Scientist: The target is a bacterial carrier domain-containing protein, with the sequence MKDSINGVTDLLFVRREPVQFMGNTAEQNMQRIVAYVQGASMIDPSQEIPLDRSLLEAGVFDSFGIVELITYIETEFDLAIPEEDLTREKMGSIRKMADYVSQKKAA

The starting minibinder is DTEELRARMRRLEKAMKILLFLFQEIMAGGDPDPDIVREIERMFREYAEEYRRAKRLLEENPDGEGRRERRRARRQ

The predicted pose of the binder on its target:
């Protein structure tokens, strides 16, 4: 029973390439933001990253980390977030950020 | 070269706006940690200084010396 594992592994590697279009649902956008936060934070990888709390308040990032996160969102999703959208209601949690991105890309 | 300076200035301006948002959030929460407040203020000042430095570099293209020549000519 040879090479069956290779076929599955090859398929998984192909699916790991970034989704570069149309995948702008709030769930997909949230998963991309979570992956960034997991890679950029110093918290234990086994700990859950809160989706509905402020990352600053939860201690996941300091102020510099939040600046980098919002900058990442602009670059990753090709958005320019205006100053009036830098609010708790729009940027106060990962879920709010993902919802914001999804609304801007649908518009 | 000039495109790099403009891109850096845009990133610095965005970072400063984000720091203002964080400052507002920290202050709205009540009892802000003074160390965090000082760090945000320090970061803002550092970014503002870097922004001014980048702006000066953009202004130093071939016509950047007209002011100095005018001042020296006035002294004669």
């Amino acid at each position: 029973m040879k090479d069956s594992i290779n076929g599955v592994t090859d398929l998984l590697f192909v699916r790991r390439e970034p989704v570069q279009f149309m995948g702008n649902t709030a769930e997909q956008n949230m998963q991309r933001i979570v992956a960034y936060v997991q890679g950029a934070s110093m918290i234990d990888p086994s700990q859950e990253i809160p989706l509905d709390r402020s990352l600053l308040e939860a201690g996941v990032f300091d102020s510099f980390g939040i600046v980098e996160l919002i900058t990442y969102i602009e670059t990753e999703f090709d958005l320019a977030i205006p100053e009036e959208d830098l609010t708790r209601e729009k940027m106060g949690s990962i879920r709010k950020m993902a919802d914001y991105v999804s609304q801007k890309k649908a518009a | 070269d000039t495109e790099e300076l403009r891109a850096r200035m845009r990133r610095l301006e965005k970072a400063m706006k984000i720091l203002l948002f964080l400052f507002q959030e920290i202050m709205a929460g009540g009892d802000p940690d003074p160390d965090i407040v000082r760090e945000i203020e320090r970061m803002f000042r550092e970014y503002a200084e870097e922004y001014r430095r980048a702006k000066r570099l953009l202004e130093e293209n071939p016509d950047g010396e007209g002011r100095r020549e005018r001042r020296r000519a006035r002294r004669q």

All structures and outcomes here are computed predictions, not experimental measurements.

What happens if we change the binder's Ile18 to Tyr and Ile36 to Lys?

Colleague: The design ranks far lower than the start. Ile18, in the binder's first helix, sits against the target's Val67 and Ile70, while Ile36, in the second, only grazes the target's Ser63. The variant cannot be placed reliably on the target. Tyrosine may be too bulky for that hydrophobic patch, though the two substitutions are not separated here.

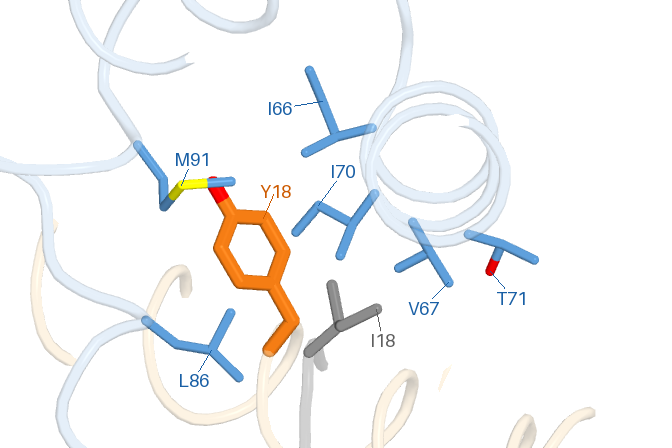
Ile18 to Tyr near the target's Val67, Ile70 and Leu86, with the old side chain gray, the new one orange and target residues blue. Each close-up shows one of several predicted models, with close polar atoms joined by dashes; some don't hold up in repeat predictions, and the text doesn't count them.

Scientist: What about Lys17 to Arg with Glu25 to Arg?

Colleague: The predicted effect is strongly negative. In the first helix, Lys17 lies against the target's Glu83, and Glu25 against its Arg88. The new binding arrangement is uncertain, but reversing the charge at position 25 could bring two arginines together, where they would repel.

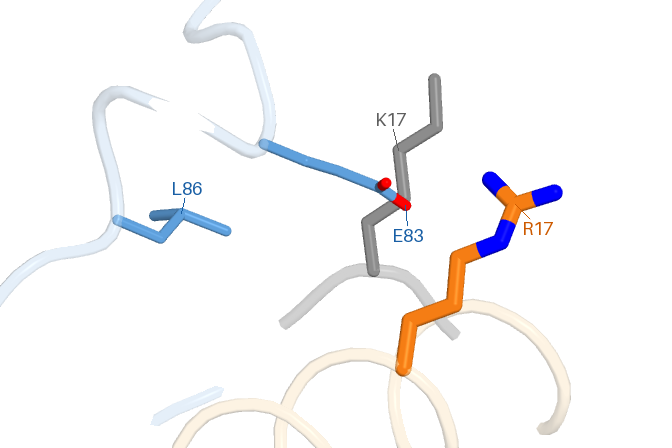
Lys17 to Arg beside the target's Glu83 and Leu86.

Scientist: And Glu3 to Ala with Asp33 to Ser?

Colleague: That ranks lower. Neither Glu3, early in the first helix, nor Asp33, in a loop, makes lasting contact with the target, and nor do their replacements. The contacts don't explain the drop.

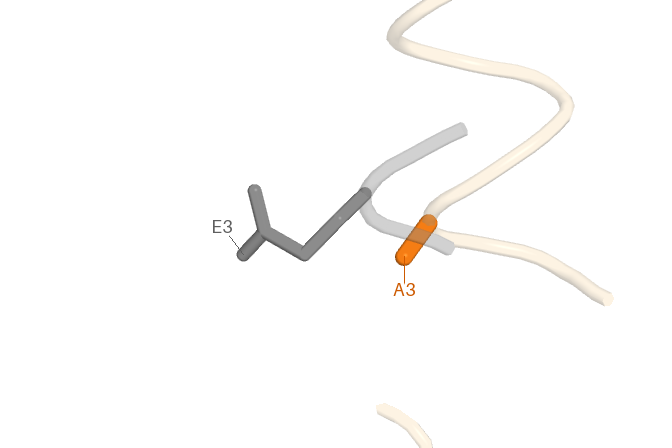
Glu3 to Ala, with the old binder laid onto the new pose and no target residue close enough to draw.

Scientist: Suppose we change Leu22 to Lys and Ile26 to Glu.

Colleague: The design falls far lower in the ranking. Leu22 rests against the target's Ser63 and Ile66, while Ile26, a helical turn along, has no persistent contact. No dependable complex emerges with both charged. Burying lysine where leucine meets a hydrophobic side chain is probably costly, although the glutamate may contribute.

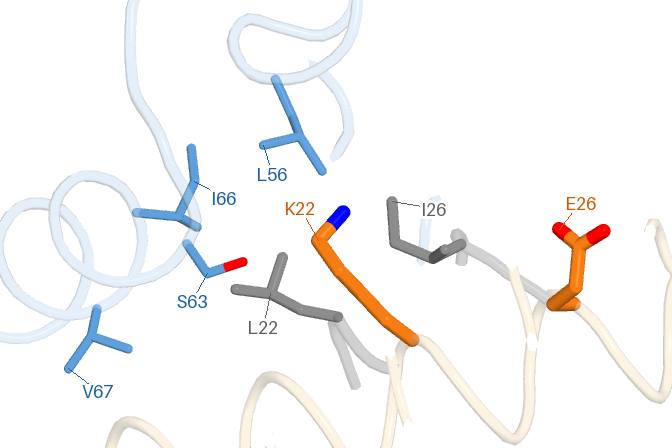
Leu22 to Lys and Ile26 to Glu near the target's Leu56, Ser63, Ile66 and Val67.

Scientist: How about Lys14 to Leu with Leu22 to Pro?

Colleague: The predicted effect is large and negative, so the start remains the current lead. Lys14 forms a salt bridge with the target's Glu74 and a hydrogen bond to the backbone of its Ile81, and leucine's side chain can do neither. Proline, lacking a backbone amide hydrogen, also tends to disrupt helices. Either could explain why the variant finds no reliable placement.

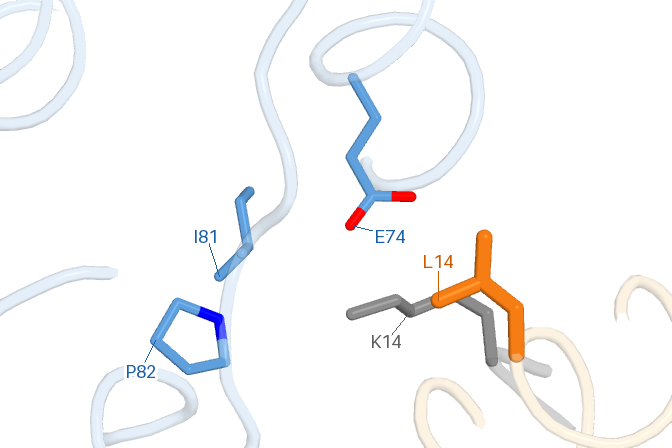
Lys14 to Leu near the target's Glu74, Ile81 and Pro82, with the variant laid onto the earlier design's pose.

Scientist: What do Glu13 to Arg, Lys17 to Leu and Phe21 to Met do together?

Colleague: This design ranks higher and becomes the current lead. Glu13 has no stable contact, whereas Arg13 forms a salt bridge with the target's Glu83. Leu17 lies against that glutamate, as the lysine does. Met21 keeps phenylalanine's contacts with the target's Leu86, Thr87 and Met91 and adds Arg88, perhaps because it is more flexible.

Further along this first helix, Leu22 reaches the target's Leu56, and Glu25 hydrogen bonds to its Ser54, though it also nears the like-charged Glu57. No single substitution can take the credit.

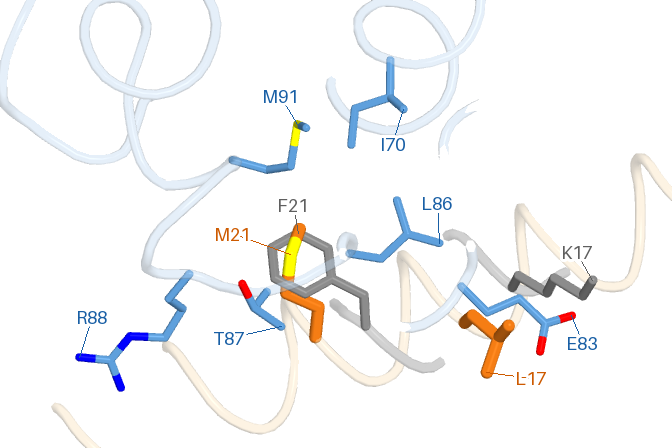
Phe21 to Met and Lys17 to Leu beside the target's Glu83, Leu86, Thr87, Arg88 and Met91.

Scientist: In the second helix, what about Glu39 to Asp and Met43 to Thr?

Colleague: The predicted effect is strongly positive, and both are carried into the current lead. Glu39 sits against the target's Asp62, acid beside acid. The shorter Asp39 still does, but it also hydrogen bonds to the side chain and backbone of the target's Ser63, and its own backbone bonds to that serine too. Thr43 keeps methionine's contact with the target's Phe64, and replaces simple contact with Ser63 by a hydrogen bond.

The binder's Leu19 now touches Ser63, and its Tyr47 meets Phe64 and Val67, although Met21 slips off Arg88. Shorter polar side chains plausibly let the helix settle closer around the serine.

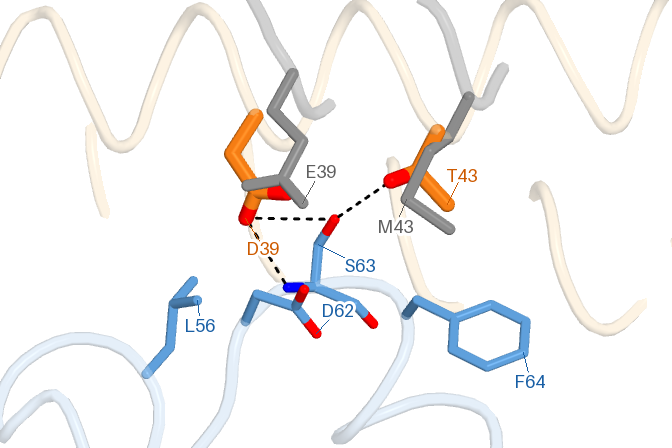
Glu39 to Asp and Met43 to Thr around the target's Asp62, Ser63 and Phe64.

Scientist: And Ile36 to Lys with Tyr47 to Phe?

Colleague: The pair ranks higher and joins the current lead. Position 36 trades the target's Leu56 for Glu57, a reasonable neighbour for lysine, though no salt bridge appears. The binder's Ile26 loses its contact with that glutamate. Phe47 keeps tyrosine's contacts with the target's Phe64 and Val67, and dropping the hydroxyl may suit this nonpolar surface. Since Lys36 is tolerated here, Tyr18 looks the likelier problem in the first design, although the surrounding sequence differs.

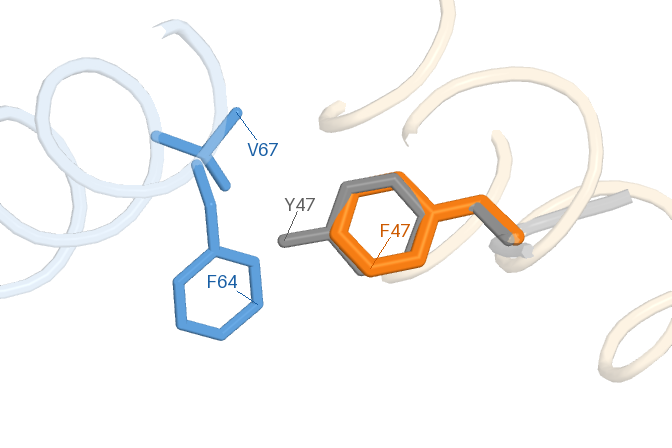
Tyr47 to Phe against the target's Phe64 and Val67.

Scientist: What about Asp33 to Ser with Arg71 to Tyr?

Colleague: The ranking is essentially unchanged, so the current lead stays. Neither the loop position nor position 71, in the third helix, engages the target consistently before or after. This hints that Glu3 to Ala mattered more in the earlier pairing with Ser33, but that was in a different background.

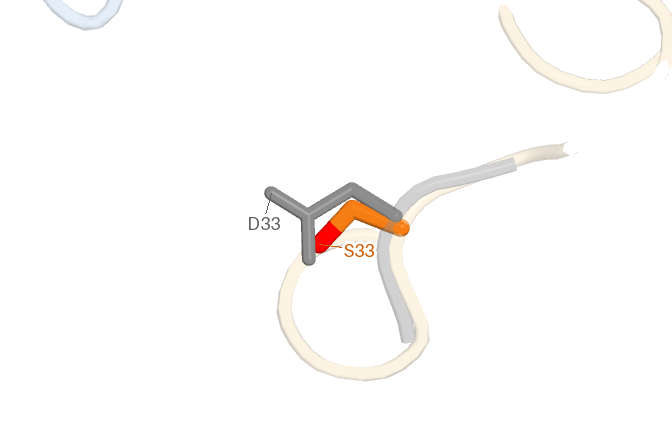
Asp33 to Ser, with no target residue near enough to show.

Scientist: And Phe44 to His with Arg71 to Tyr?

Colleague: The predicted effect is neutral. Although position 44 follows Thr43 in the second helix, neither phenylalanine nor histidine there holds a contact with the target. Position 71 again stays unengaged.

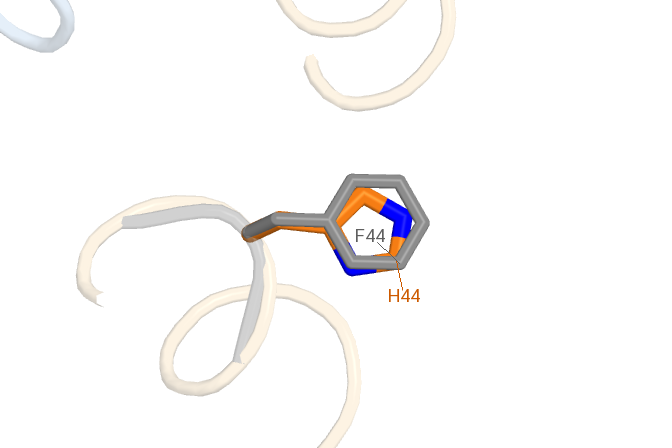
Phe44 to His, with no target residue within drawing range.

Scientist: Does Asp1 to Ser with Arg71 to Tyr change anything?

Colleague: It ranks about level with the current lead and is not kept. The binder's first residue and position 71 have no lasting target contacts in either form, so there is little at the interface to gain or lose.

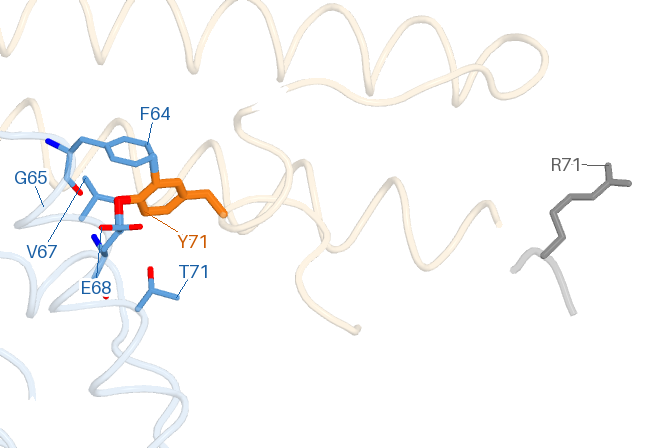
Arg71 to Tyr with the target's Phe64, Val67, Glu68 and Thr71, and the old binder laid onto the new pose.

Scientist: What happens with Lys14 to Asn and Glu25 to Gln?

Colleague: The predicted effect is negative. The short, neutral Asn14 loses the salt bridge to the target's Glu74 and the hydrogen bond to Ile81, and only brushes Leu86. Gln25 keeps its contacts with the target's Ser54 and Arg88, leaves the like-charged Glu57 and adds a hydrogen bond to the backbone of Gly92. The binder's Ile40 also gains contact with the target's Leu56. Those changes look benign, so losing the lysine is the likelier cause.

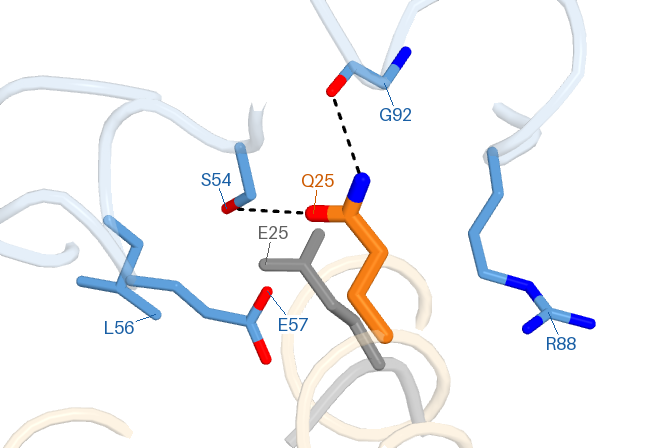
Glu25 to Gln among the target's Ser54, Glu57, Arg88 and Gly92.

Scientist: How about Arg13 to Met and Met21 to Leu?

Colleague: That design ranks lower. Uncharged Met13 gives up the salt bridge to the target's Glu83. In the current lead, Met21 spans the target's Leu86, Thr87, Arg88 and Met91, but the shorter, branched Leu21 makes only glancing contact with Leu86. Both losses could matter.

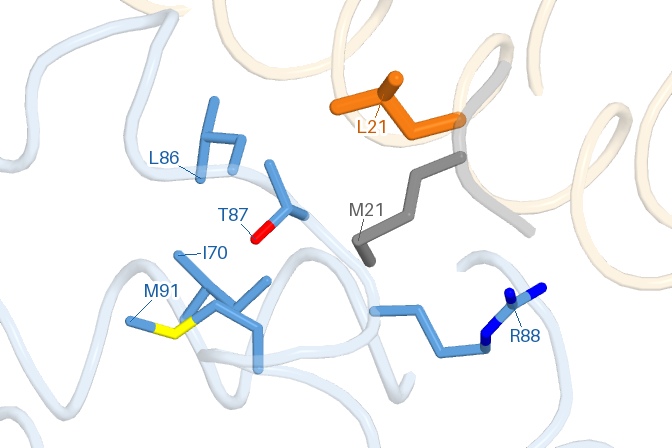
Met21 to Leu near the target's Leu86, Thr87, Arg88 and Met91.

Scientist: What about Ile18 to Leu, Met21 to Ile and Asp39 to Glu?

Colleague: These look conservative, yet the predicted effect is strongly negative. Leu18 keeps the target's Val67 and Ile70 but swaps Leu86 for Ile66. Ile21 retains only Leu86, again suggesting that a branched side chain lacks methionine's reach. Glu39 still hydrogen bonds to the target's Ser63, but the bond from its own backbone is gone. Several changes in fit may be adding up.

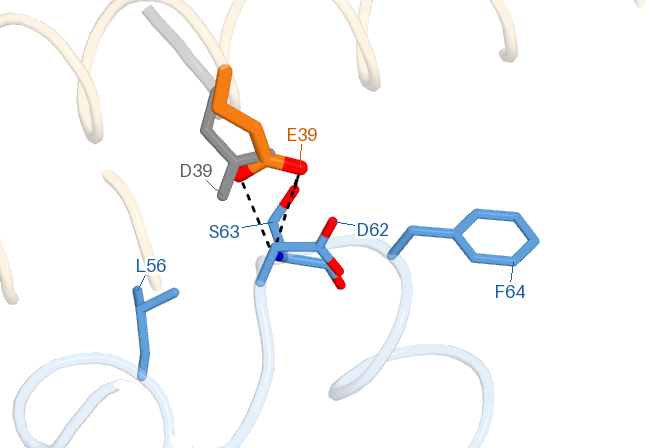
Asp39 to Glu beside the target's Asp62, Ser63 and Phe64.

Scientist: And Glu25 to Asn with Lys36 to His?

Colleague: It comes out lower in the ranking. Asn25 still meets the target's Arg88 but loses Glu57 and the hydrogen bond to Ser54. Glutamate and glutamine both make that bond, so asparagine is probably too short. His36 touches the target's Leu56 as well as Glu57, but would be mostly uncharged, and the binder's Leu22 loses its own contact with Leu56.

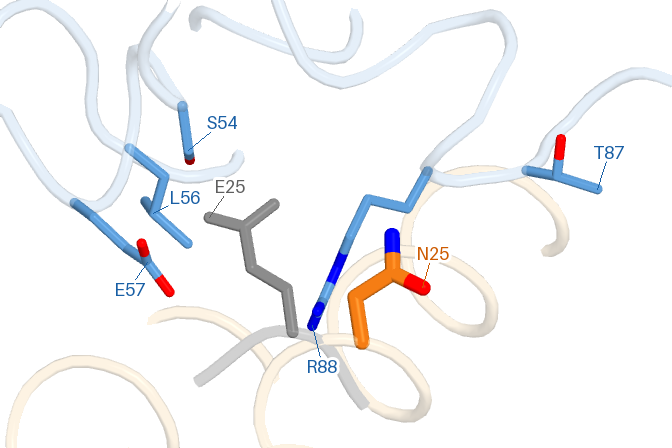
Glu25 to Asn near the target's Ser54, Glu57 and Arg88.

Scientist: What do Ala15 to Ser and Ile40 to Ser do?

Colleague: The design ranks far lower. Ala15, in the first helix, just skims the target's Val67, as Ile40, in the second, does Leu56 and Ser63. Neither serine keeps those contacts, and the binder shifts. Leu17 gains the target's Leu86 and Glu25 moves away from Glu57, but Arg13 loses its salt bridge and Asp39 its backbone hydrogen bond to Ser63. The original nonpolar residues may help hold the helices in position.

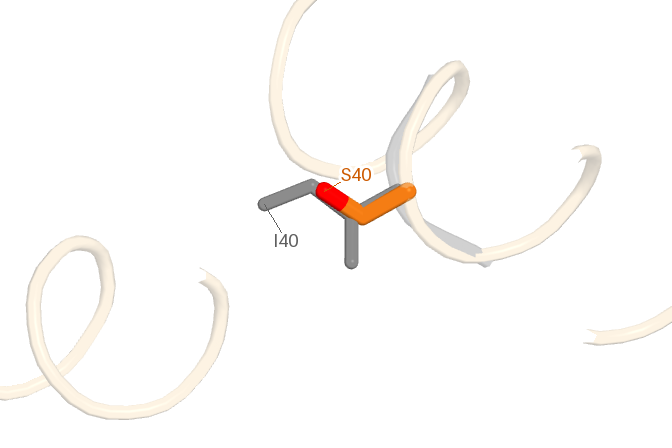
Ile40 to Ser, with the old binder laid onto the new pose and no target residue close enough to show.

Scientist: Which design is best overall?

Colleague: The current lead, which carries Arg13, Leu17, Met21, Lys36, Asp39, Thr43 and Phe47. It ranks far higher than the start, and its interface is predicted with confidence. Its sequence is DTEELRARMRRLRKAMLILLMLFQEIMAGGDPDPDKVRDIERTFREFAEEYRRAKRLLEENPDGEGRRERRRARRQ

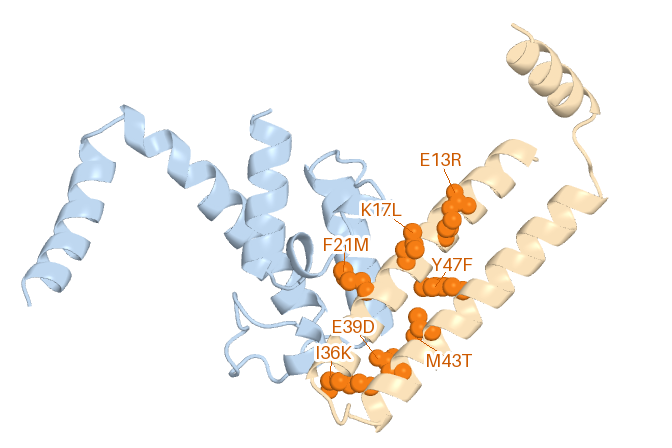
The whole final complex, with the target pale blue, the binder pale orange and side chains that differ from the start as orange spheres.

Scientist: So what does this target want from a binder?

Colleague: The predictions favor a first helix with a hydrophobic centre: Ile18, Leu19 and Leu22 covering the target's Leu56, Ile66, Val67 and Ile70, and a flexible Met21 reaching from Leu86 to Met91. At one end, they favor positive charges at binder positions 13 and 14 for the target's Glu83 and Glu74. At the other, position 25 appears to need a polar side chain long enough to reach the target's Ser54.

In the second helix, they favor short hydrogen-bonding residues at 39 and 43 around the target's Ser63, phenylalanine at 47 against Phe64 and Val67, and lysine at 36 beside Glu57.

They argue against tyrosine at 18, a charge or proline at 22, branched residues at 21, arginine at 25, neutralizing 13 or 14, and serines at 15 and 40. These substitutions all come in combinations, so each individual preference remains an inference.